A phenylalanine on a strand near the N-terminus stands out at this site, an aromatic ring in a surface rich in arginine and lysine. It belongs to the target, the UPF0235 protein CL574_03825 from Sphingomonadales.

Target sequence: MKRSVAEFPDRAELHAILDPEGRVRVKATPGARQDTMKIEEGRLVIKTRAKPQDGAANRALCEMLALAYGVAKSRCQLIRGDTARDKSFRIEI

Starting minibinder, 94 residues: SNELEKRVFRYVEEKPDGKQTAYEMTKEDLEEFAKQLGISVEDLINDPKKAVEAAKKRGIKIEEDKDGNYWLYFKRKDGSIVGLPLDEDYYFNQ

Modelled complex:
């Protein structure tokens, strides 16, 4: 039996980098060999195995953010950077 | 779409030190969660309300978000907490 493992920052650290409106900056790398999430200089650096096409990377980012923050996926909204690697998401806690 | 049909559902384990790890849901995981809830795997996958009611009967912690989606939290002996989202987008997909 094989499991894909991704490690996330703890939730206290994740909450600390949200701005007052619940926004967080994300640098995304699609097509990576593994899913990773790290905090660097107050932003999230996320790698996803999802391909960059057809919105797959953005959906994967929402899934990873939702899991890490402990919220429903619908609470993770891409608000800037639809086709860019530098993105902003709103996380509704 | 075909991409949604191939998604692998995940759950989160938080260790006592706060470290979080996401795991891909396996069939064995689904069977264990369903067993702890006293419901079938089919009900766990297809009927979140039944899973929530079962969790209430067994004292399993439940959180509901603003959209009515539920998270179940199972405690382990080492102090770890398993967070299982019941959002349809997180269920196992083949």
């Amino acid at each position: 039996m094989k499991r894909s493992v991704a490690e996330f920052p703890d939730r206290a650290e994740l909450h600390a980098i949200l701005d007052p409106e619940g926004r967080v900056r994300v640098k995304a790398t699609p097509g990576a060999r593994q899913d990773t999430m790290k905090i660097e200089e107050g932003r999230l650096v996320i790698k996803t195995r999802a391909k960059p096409q057809d919105g797959a990377a953005n959906r994967a980012l929402c899934e990873m953010l939702a899991l890490a923050y402990g919220v429903a996926k619908s609470r993770c909204q891409l608000i800037r950077g639809d086709t860019a690697r530098d993105k902003s998401f709103r996380i509704e806690i | 779409s075909n991409e949604l049909e191939k998604r692998v559902f995940r759950y989160v384990e938080e260790k006592p030190d706060g470290k979080q790890t996401a795991y891909e849901m396996t069939k064995e995981d689904l069977e264990e969660f369903a067993k702890q809830l006293g419901i079938s795997v089919e009900d766990l996958i297809n009927d979140p309300k039944k899973a929530v009611e079962a969790a209430k009967k067994r004292g399993i912690k439940i959180e509901e978000d603003k959209d009515g989606n539920y998270w179940l939290y199972f405690k382990r002996k080492d102090g770890s907490i398993v967070g299982l989202p019941l959002d349809e987008d997180y269920y196992f997909n083949q």

All structures and binding effects here are computed, not measured, and may be mistaken. Each variant changes the template, meaning the best binder so far.

## Variant 1

Q: What happens with V12Y in the binder's first strand and D89R in its last helix?

A: The modelled interaction gets much weaker. V12 lies against target L67, and D89 forms a salt bridge with target K73. The variant has no reliable pose, so crowding by tyrosine and repulsion by arginine are both only possibilities.

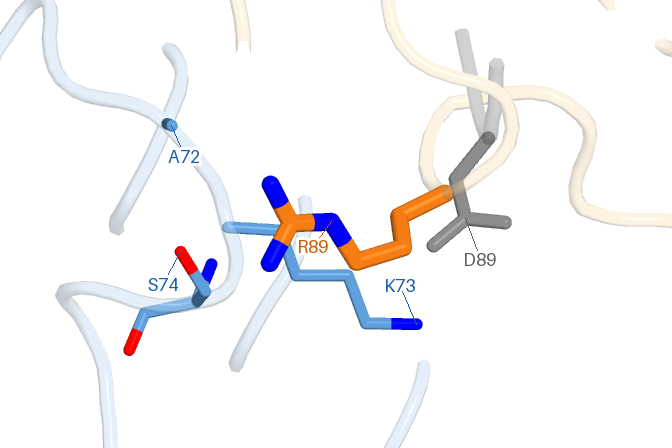
D89R near target A72, K73 and S74, with the old side chain gray, the new one orange and target residues blue. Throughout, dashed lines are the polar contacts of just the one model drawn; the text counts only contacts that most of the models share.

## Variant 2

Q: How about E24R in the second strand, with E28I in the second helix?

A: This pair is computed to be very unfavorable. E24 hydrogen-bonds to target S4, while E28 only grazes target M1. The changed binder cannot be placed confidently, perhaps because arginine suits the target's positive N-terminus poorly.

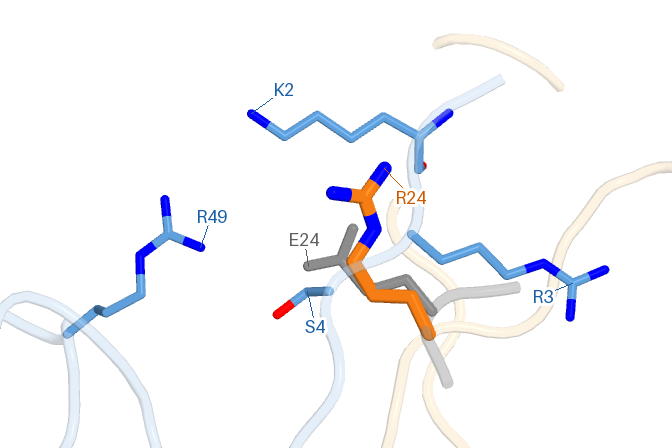
E24R, laid onto the earlier pose, near target K2, R3, S4 and R49.

## Variant 3

Q: What follows from E3D in the first helix and A22Y in the second strand?

A: Predicted binding weakens sharply, leaving no dependable pose. E3 has no lasting contact, but A22 pairs its backbone with target A6 and rests on target F8, that prominent phenylalanine. Tyrosine may not fit there, though its effect is not isolated.

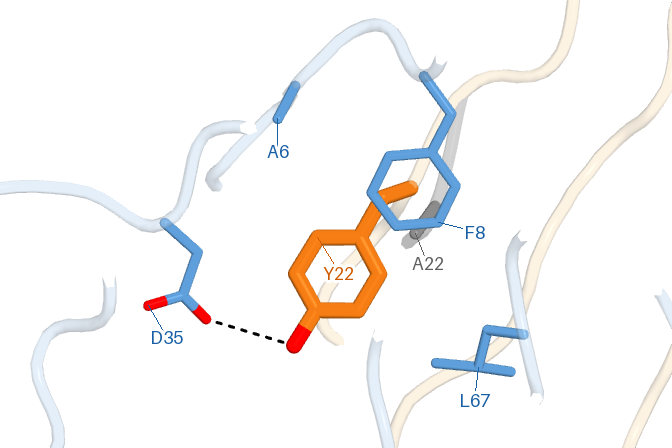
A22Y with target A6, F8, D35 and L67.

## Variant 4

Q: Suppose D65N and N69D move a negative charge from the third strand to the fourth?

A: The modelled interaction hardly changes. N65 gives up the salt bridge to target R75, and D69 lies on target A72 just as asparagine does. Binder D67 also pairs with that arginine, which may cushion the loss.

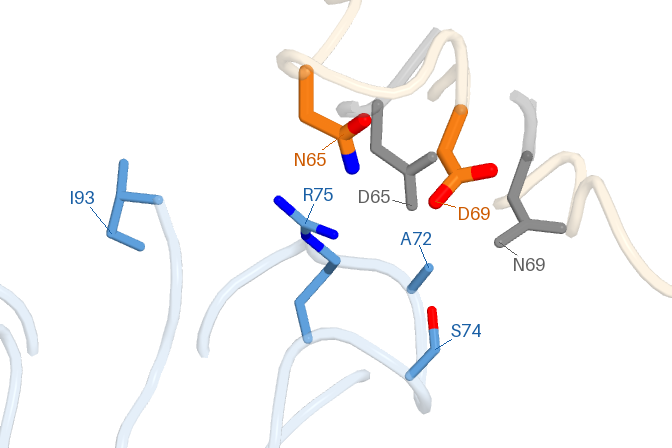
D65N and N69D with target A72, S74, R75 and I93.

## Variant 5

Q: What do Q20R in the second strand and K66L in a loop do?

A: They are computed to be unfavorable. Q20 pairs backbones with target F8, sits against target F8 and R11, and hydrogen-bonds to target R11 and the backbone of P9 and A68. K66 lies near the like charge of target R75. The new pose is uncertain, but disturbing the glutamine's network plausibly outweighs any relief from removing the lysine.

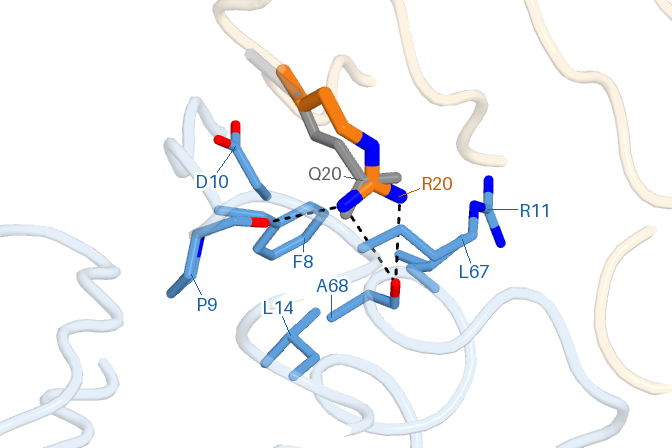
Q20R among target F8, P9, R11 and A68.

## Variant 6

Q: Does E3F, alone in the first helix, make a difference?

A: Predicted binding stays about level. Neither glutamate nor phenylalanine keeps contact with the target, and this tolerance points toward A22Y as the likelier problem in variant 3.

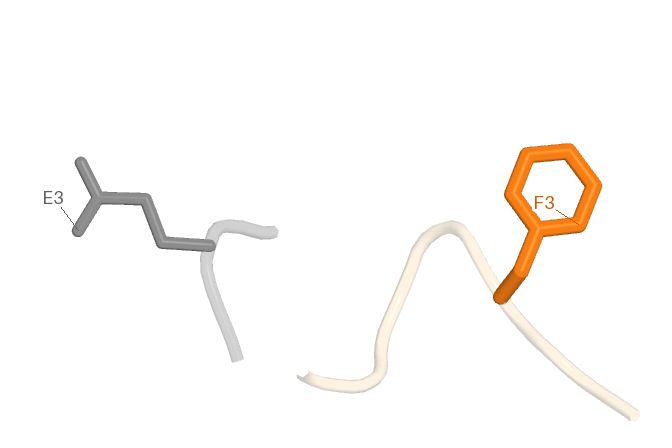
E3F, with the old binder laid onto the new pose and no target residue close enough to draw.

## Variant 7

Q: And E31K with V52L, in the second and fourth helices?

A: The computed effect is roughly neutral. Neither position engages the target steadily, before or after. Elsewhere, binder R7 loses its salt bridge to target E63 at no evident cost.

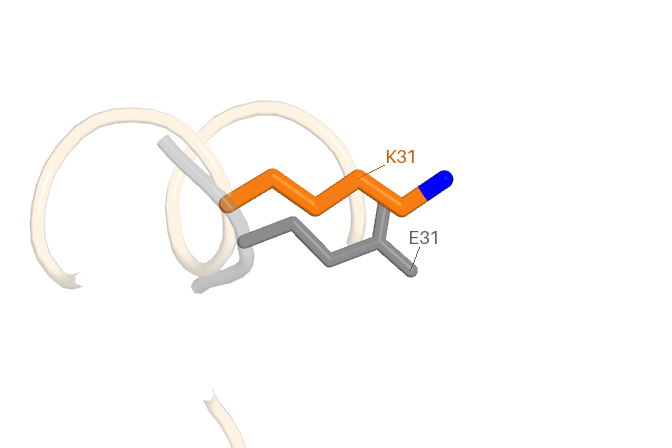
E31K, with the old binder laid onto the new pose and no target residue in drawing range.

## Variant 8

Q: What comes of D29Y in the second helix and D65E in the third strand?

A: The modelled interaction is about as strong as before. Position 29 trades a salt bridge with target R3 for packing against target M1 and K2. The longer E65 keeps the bridge to target R75 and reaches target A72. Other bridges rearrange, with binder E24 picking up target R3, so gains may offset losses.

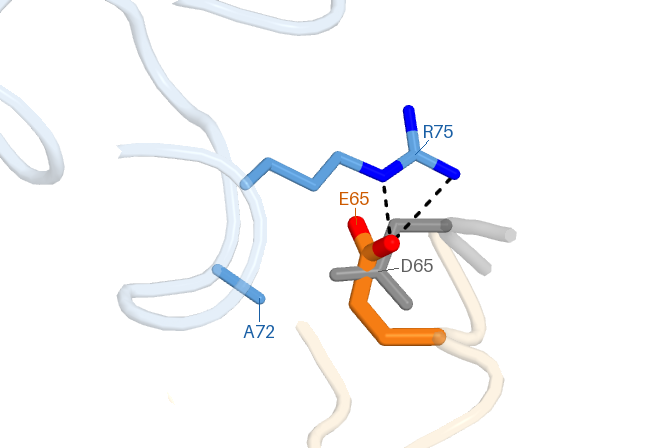
D65E beside target A72 and R75.

## Variant 9

Q: How does the binder take L4Q in the first helix together with Q20W?

A: The result is computed to be strongly unfavorable, and no trustworthy pose emerges. L4 only brushes target R59, so suspicion falls on tryptophan, whose bulky ring is unlikely to reproduce the hydrogen bonds of Q20.

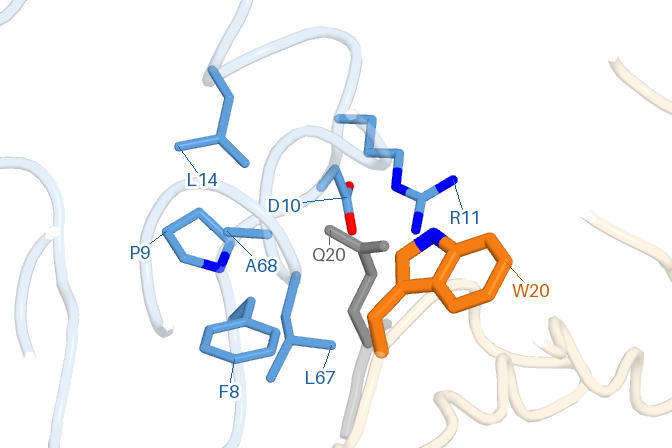
Q20W among target F8, P9, R11 and A68.

## Variant 10

Q: What about R10K in the first strand and Y90Q in the last helix?

A: The modelled interaction gets stronger, and both changes enter the template. Position 10 stays on target L67 but switches its salt bridge from target D35 to E63. Q90 gives up tyrosine's packing on target L67 and K73, only skimming the latter. Binder Y73 also gains a hydrogen bond to target R11. The shorter lysine may fit better, but neither change can be credited alone.

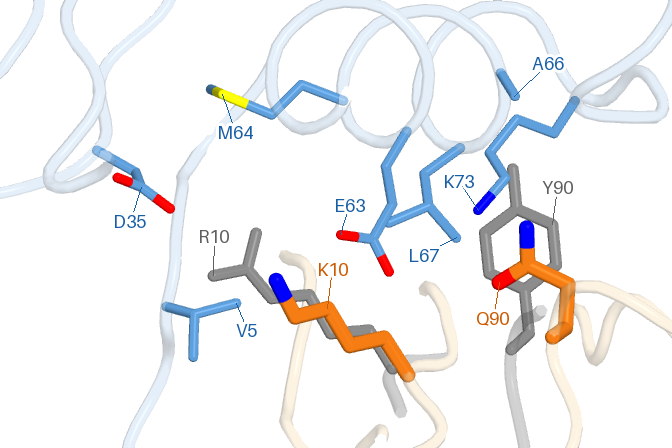
R10K and Y90Q with target D35, E63, L67 and K73.

## Variant 11

Q: What if K10R restores the arginine, alongside D65E?

A: Predicted binding falls steeply. R10 still touches target L67 but lacks the bridge to target E63. E65 keeps its bridge to target R75 without the packing, and binder D87 leaves target A72. Since D65E is tolerated in variant 8, arginine seems the likelier cause, although the backgrounds differ.

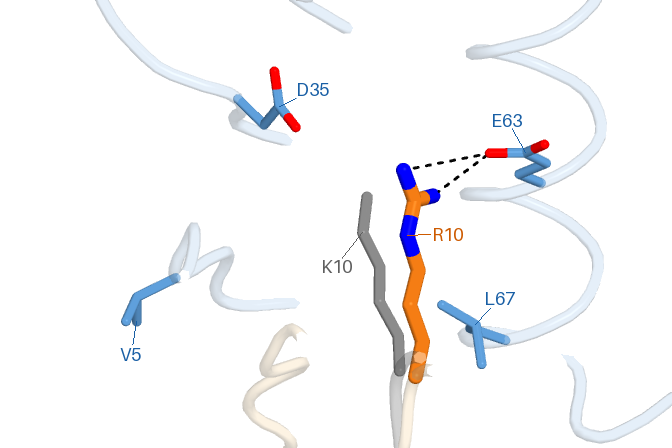
K10R with target V5, D35, E63 and L67.

## Variant 12

Q: Where does E14I, in the first strand, lead?

A: The modelled interaction gets much stronger, so I14 joins the template. E14 has no persistent contact, whereas isoleucine lightly touches target R11, and binder V12 now rests on target F8. A branched, nonpolar residue may steady this strand, since the slight direct contact hardly explains so large a gain.

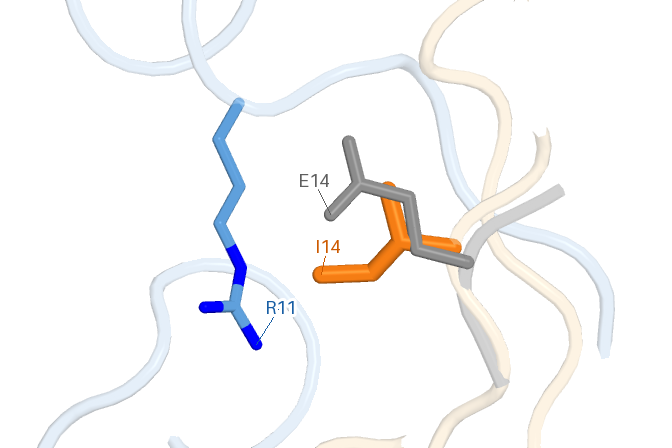
E14I beside target R11.

## Variant 13

Q: How does I14V, one carbon smaller, compare?

A: It is computed to be unfavorable. The light touch on target R11 disappears. Valine also suits strands, so isoleucine's advantage probably involves its extra reach or nonpolar surface as well.

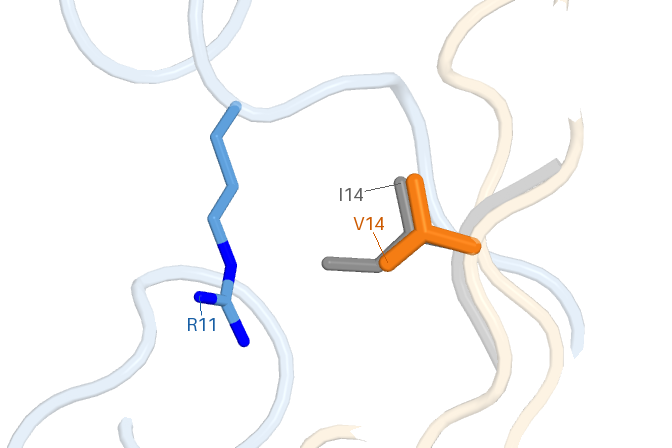
I14V beside target R11.

## Variant 14

Q: What does Q20K do on its own?

A: The modelled interaction becomes far weaker, with no reliable pose. Here the loss belongs to position 20 alone. Glutamine's amide both donates and accepts hydrogen bonds, while lysine's charged tip only donates and would probably be repelled by target R11.

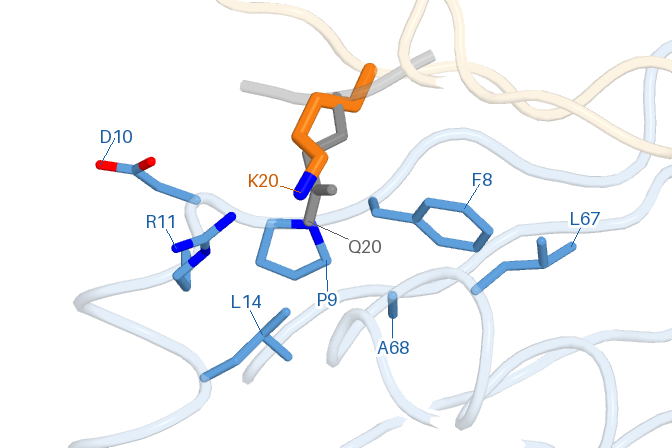
Q20K among target F8, P9, R11 and A68.

## Variant 15

Q: What is the effect of D67P in a loop and Y73L in the fourth strand?

A: Together they are computed to be highly unfavorable. Proline removes a salt bridge to target R75, leucine removes the hydrogen bond to target R11, and neither finds a steady partner. Binder V12 and D87 also lose contacts with target F8 and K73, respectively. Either change could be responsible.

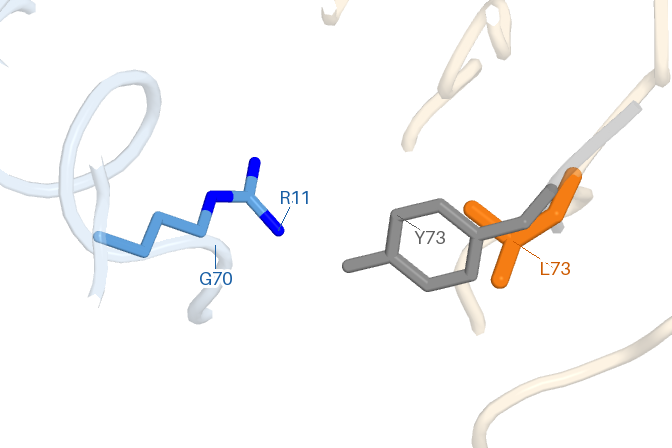
Y73L with target R11 and G70.

## Variant 16

Q: How do Q20V and D29W fare together?

A: Predicted binding is much weaker. V20 keeps the backbone pairing with target F8 and the packing on target F8 and R11, but loses the hydrogen bonds to target P9, R11 and A68. W29 drops the template's salt bridge to target K2. Contacts shift elsewhere too, yet the result fits a need for glutamine's amide.

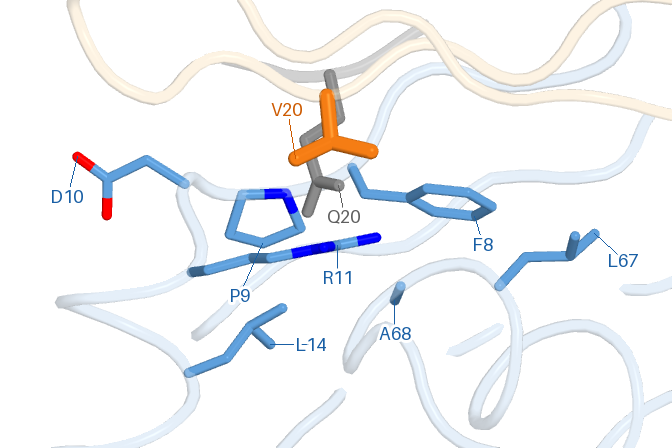
Q20V among target F8, P9, R11 and A68.

## Variant 17

Q: What happens when K10I removes a charge from the first strand?

A: The modelled interaction is essentially unchanged, and lysine stays. In the current template K10 lies on target L67 without bridging to target E63, and isoleucine preserves that packing. Elsewhere, binder F92 gains contacts while binder V12 leaves target F8. The charge appears dispensable here.

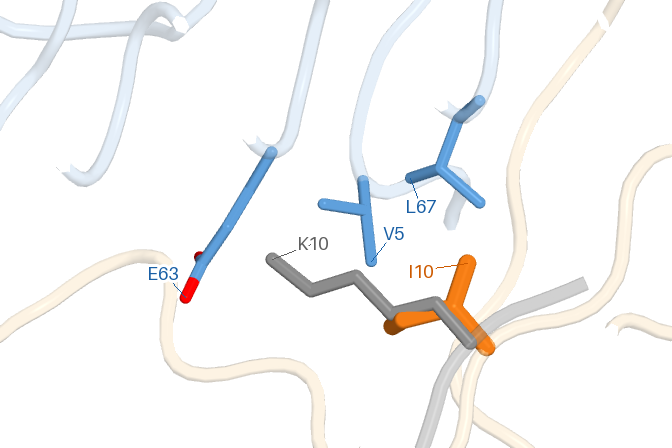
K10I with target V5, E63 and L67.

## Variant 18

Q: What does W71N do in the fourth strand?

A: The modelled interaction gets weaker. Tryptophan spreads across target L67, G70 and V71, whereas asparagine offers a hydrogen bond to the backbone of target G70. That bond apparently cannot replace broad nonpolar contact.

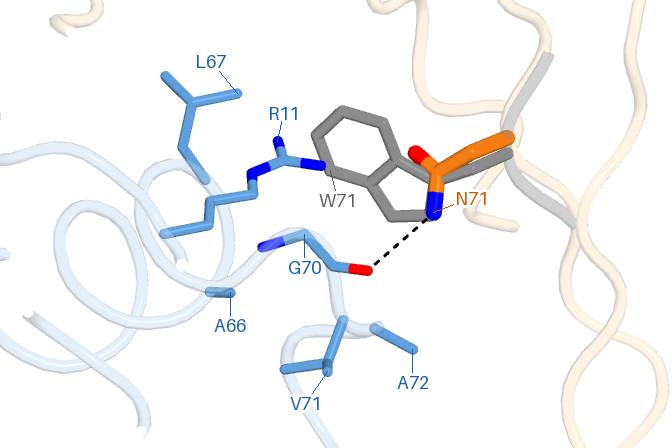
W71N with target L67, G70 and V71.

## What the target wants

The best design is variant 12, which carries R10K, E14I and Y90Q and is predicted to bind far better than the start.

Final sequence: SNELEKRVFKYVEIKPDGKQTAYEMTKEDLEEFAKQLGISVEDLINDPKKAVEAAKKRGIKIEEDKDGNYWLYFKRKDGSIVGLPLDEDQYFNQ

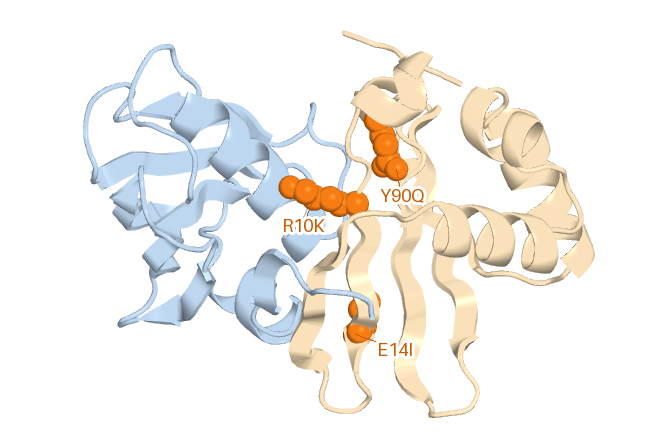
The final complex, with the target pale blue, the binder pale orange and side chains that differ from the start as orange spheres.

The predictions favor a binder strand that pairs with the target's N-terminal strand through binder positions 20 and 22. They favor glutamine at 20, hydrogen-bonding to target P9, R11 and A68, and probably a small side chain at 22.

Around this pairing they favor nonpolar contact: binder V12 on target F8 and L67, binder W71 across target L67, G70 and V71, and isoleucine over valine or glutamate at binder position 14. Binder position 10 accepts lysine or isoleucine. Binder Y73 facing target R11 and an acidic residue near target R75 look useful, though that evidence comes from paired changes.

The predictions argue against replacing binder Q20 or shrinking binder I14 or W71. Less certainly, they disfavor large rings at binder positions 12 and 22, and arginine at 10, 24 or 89.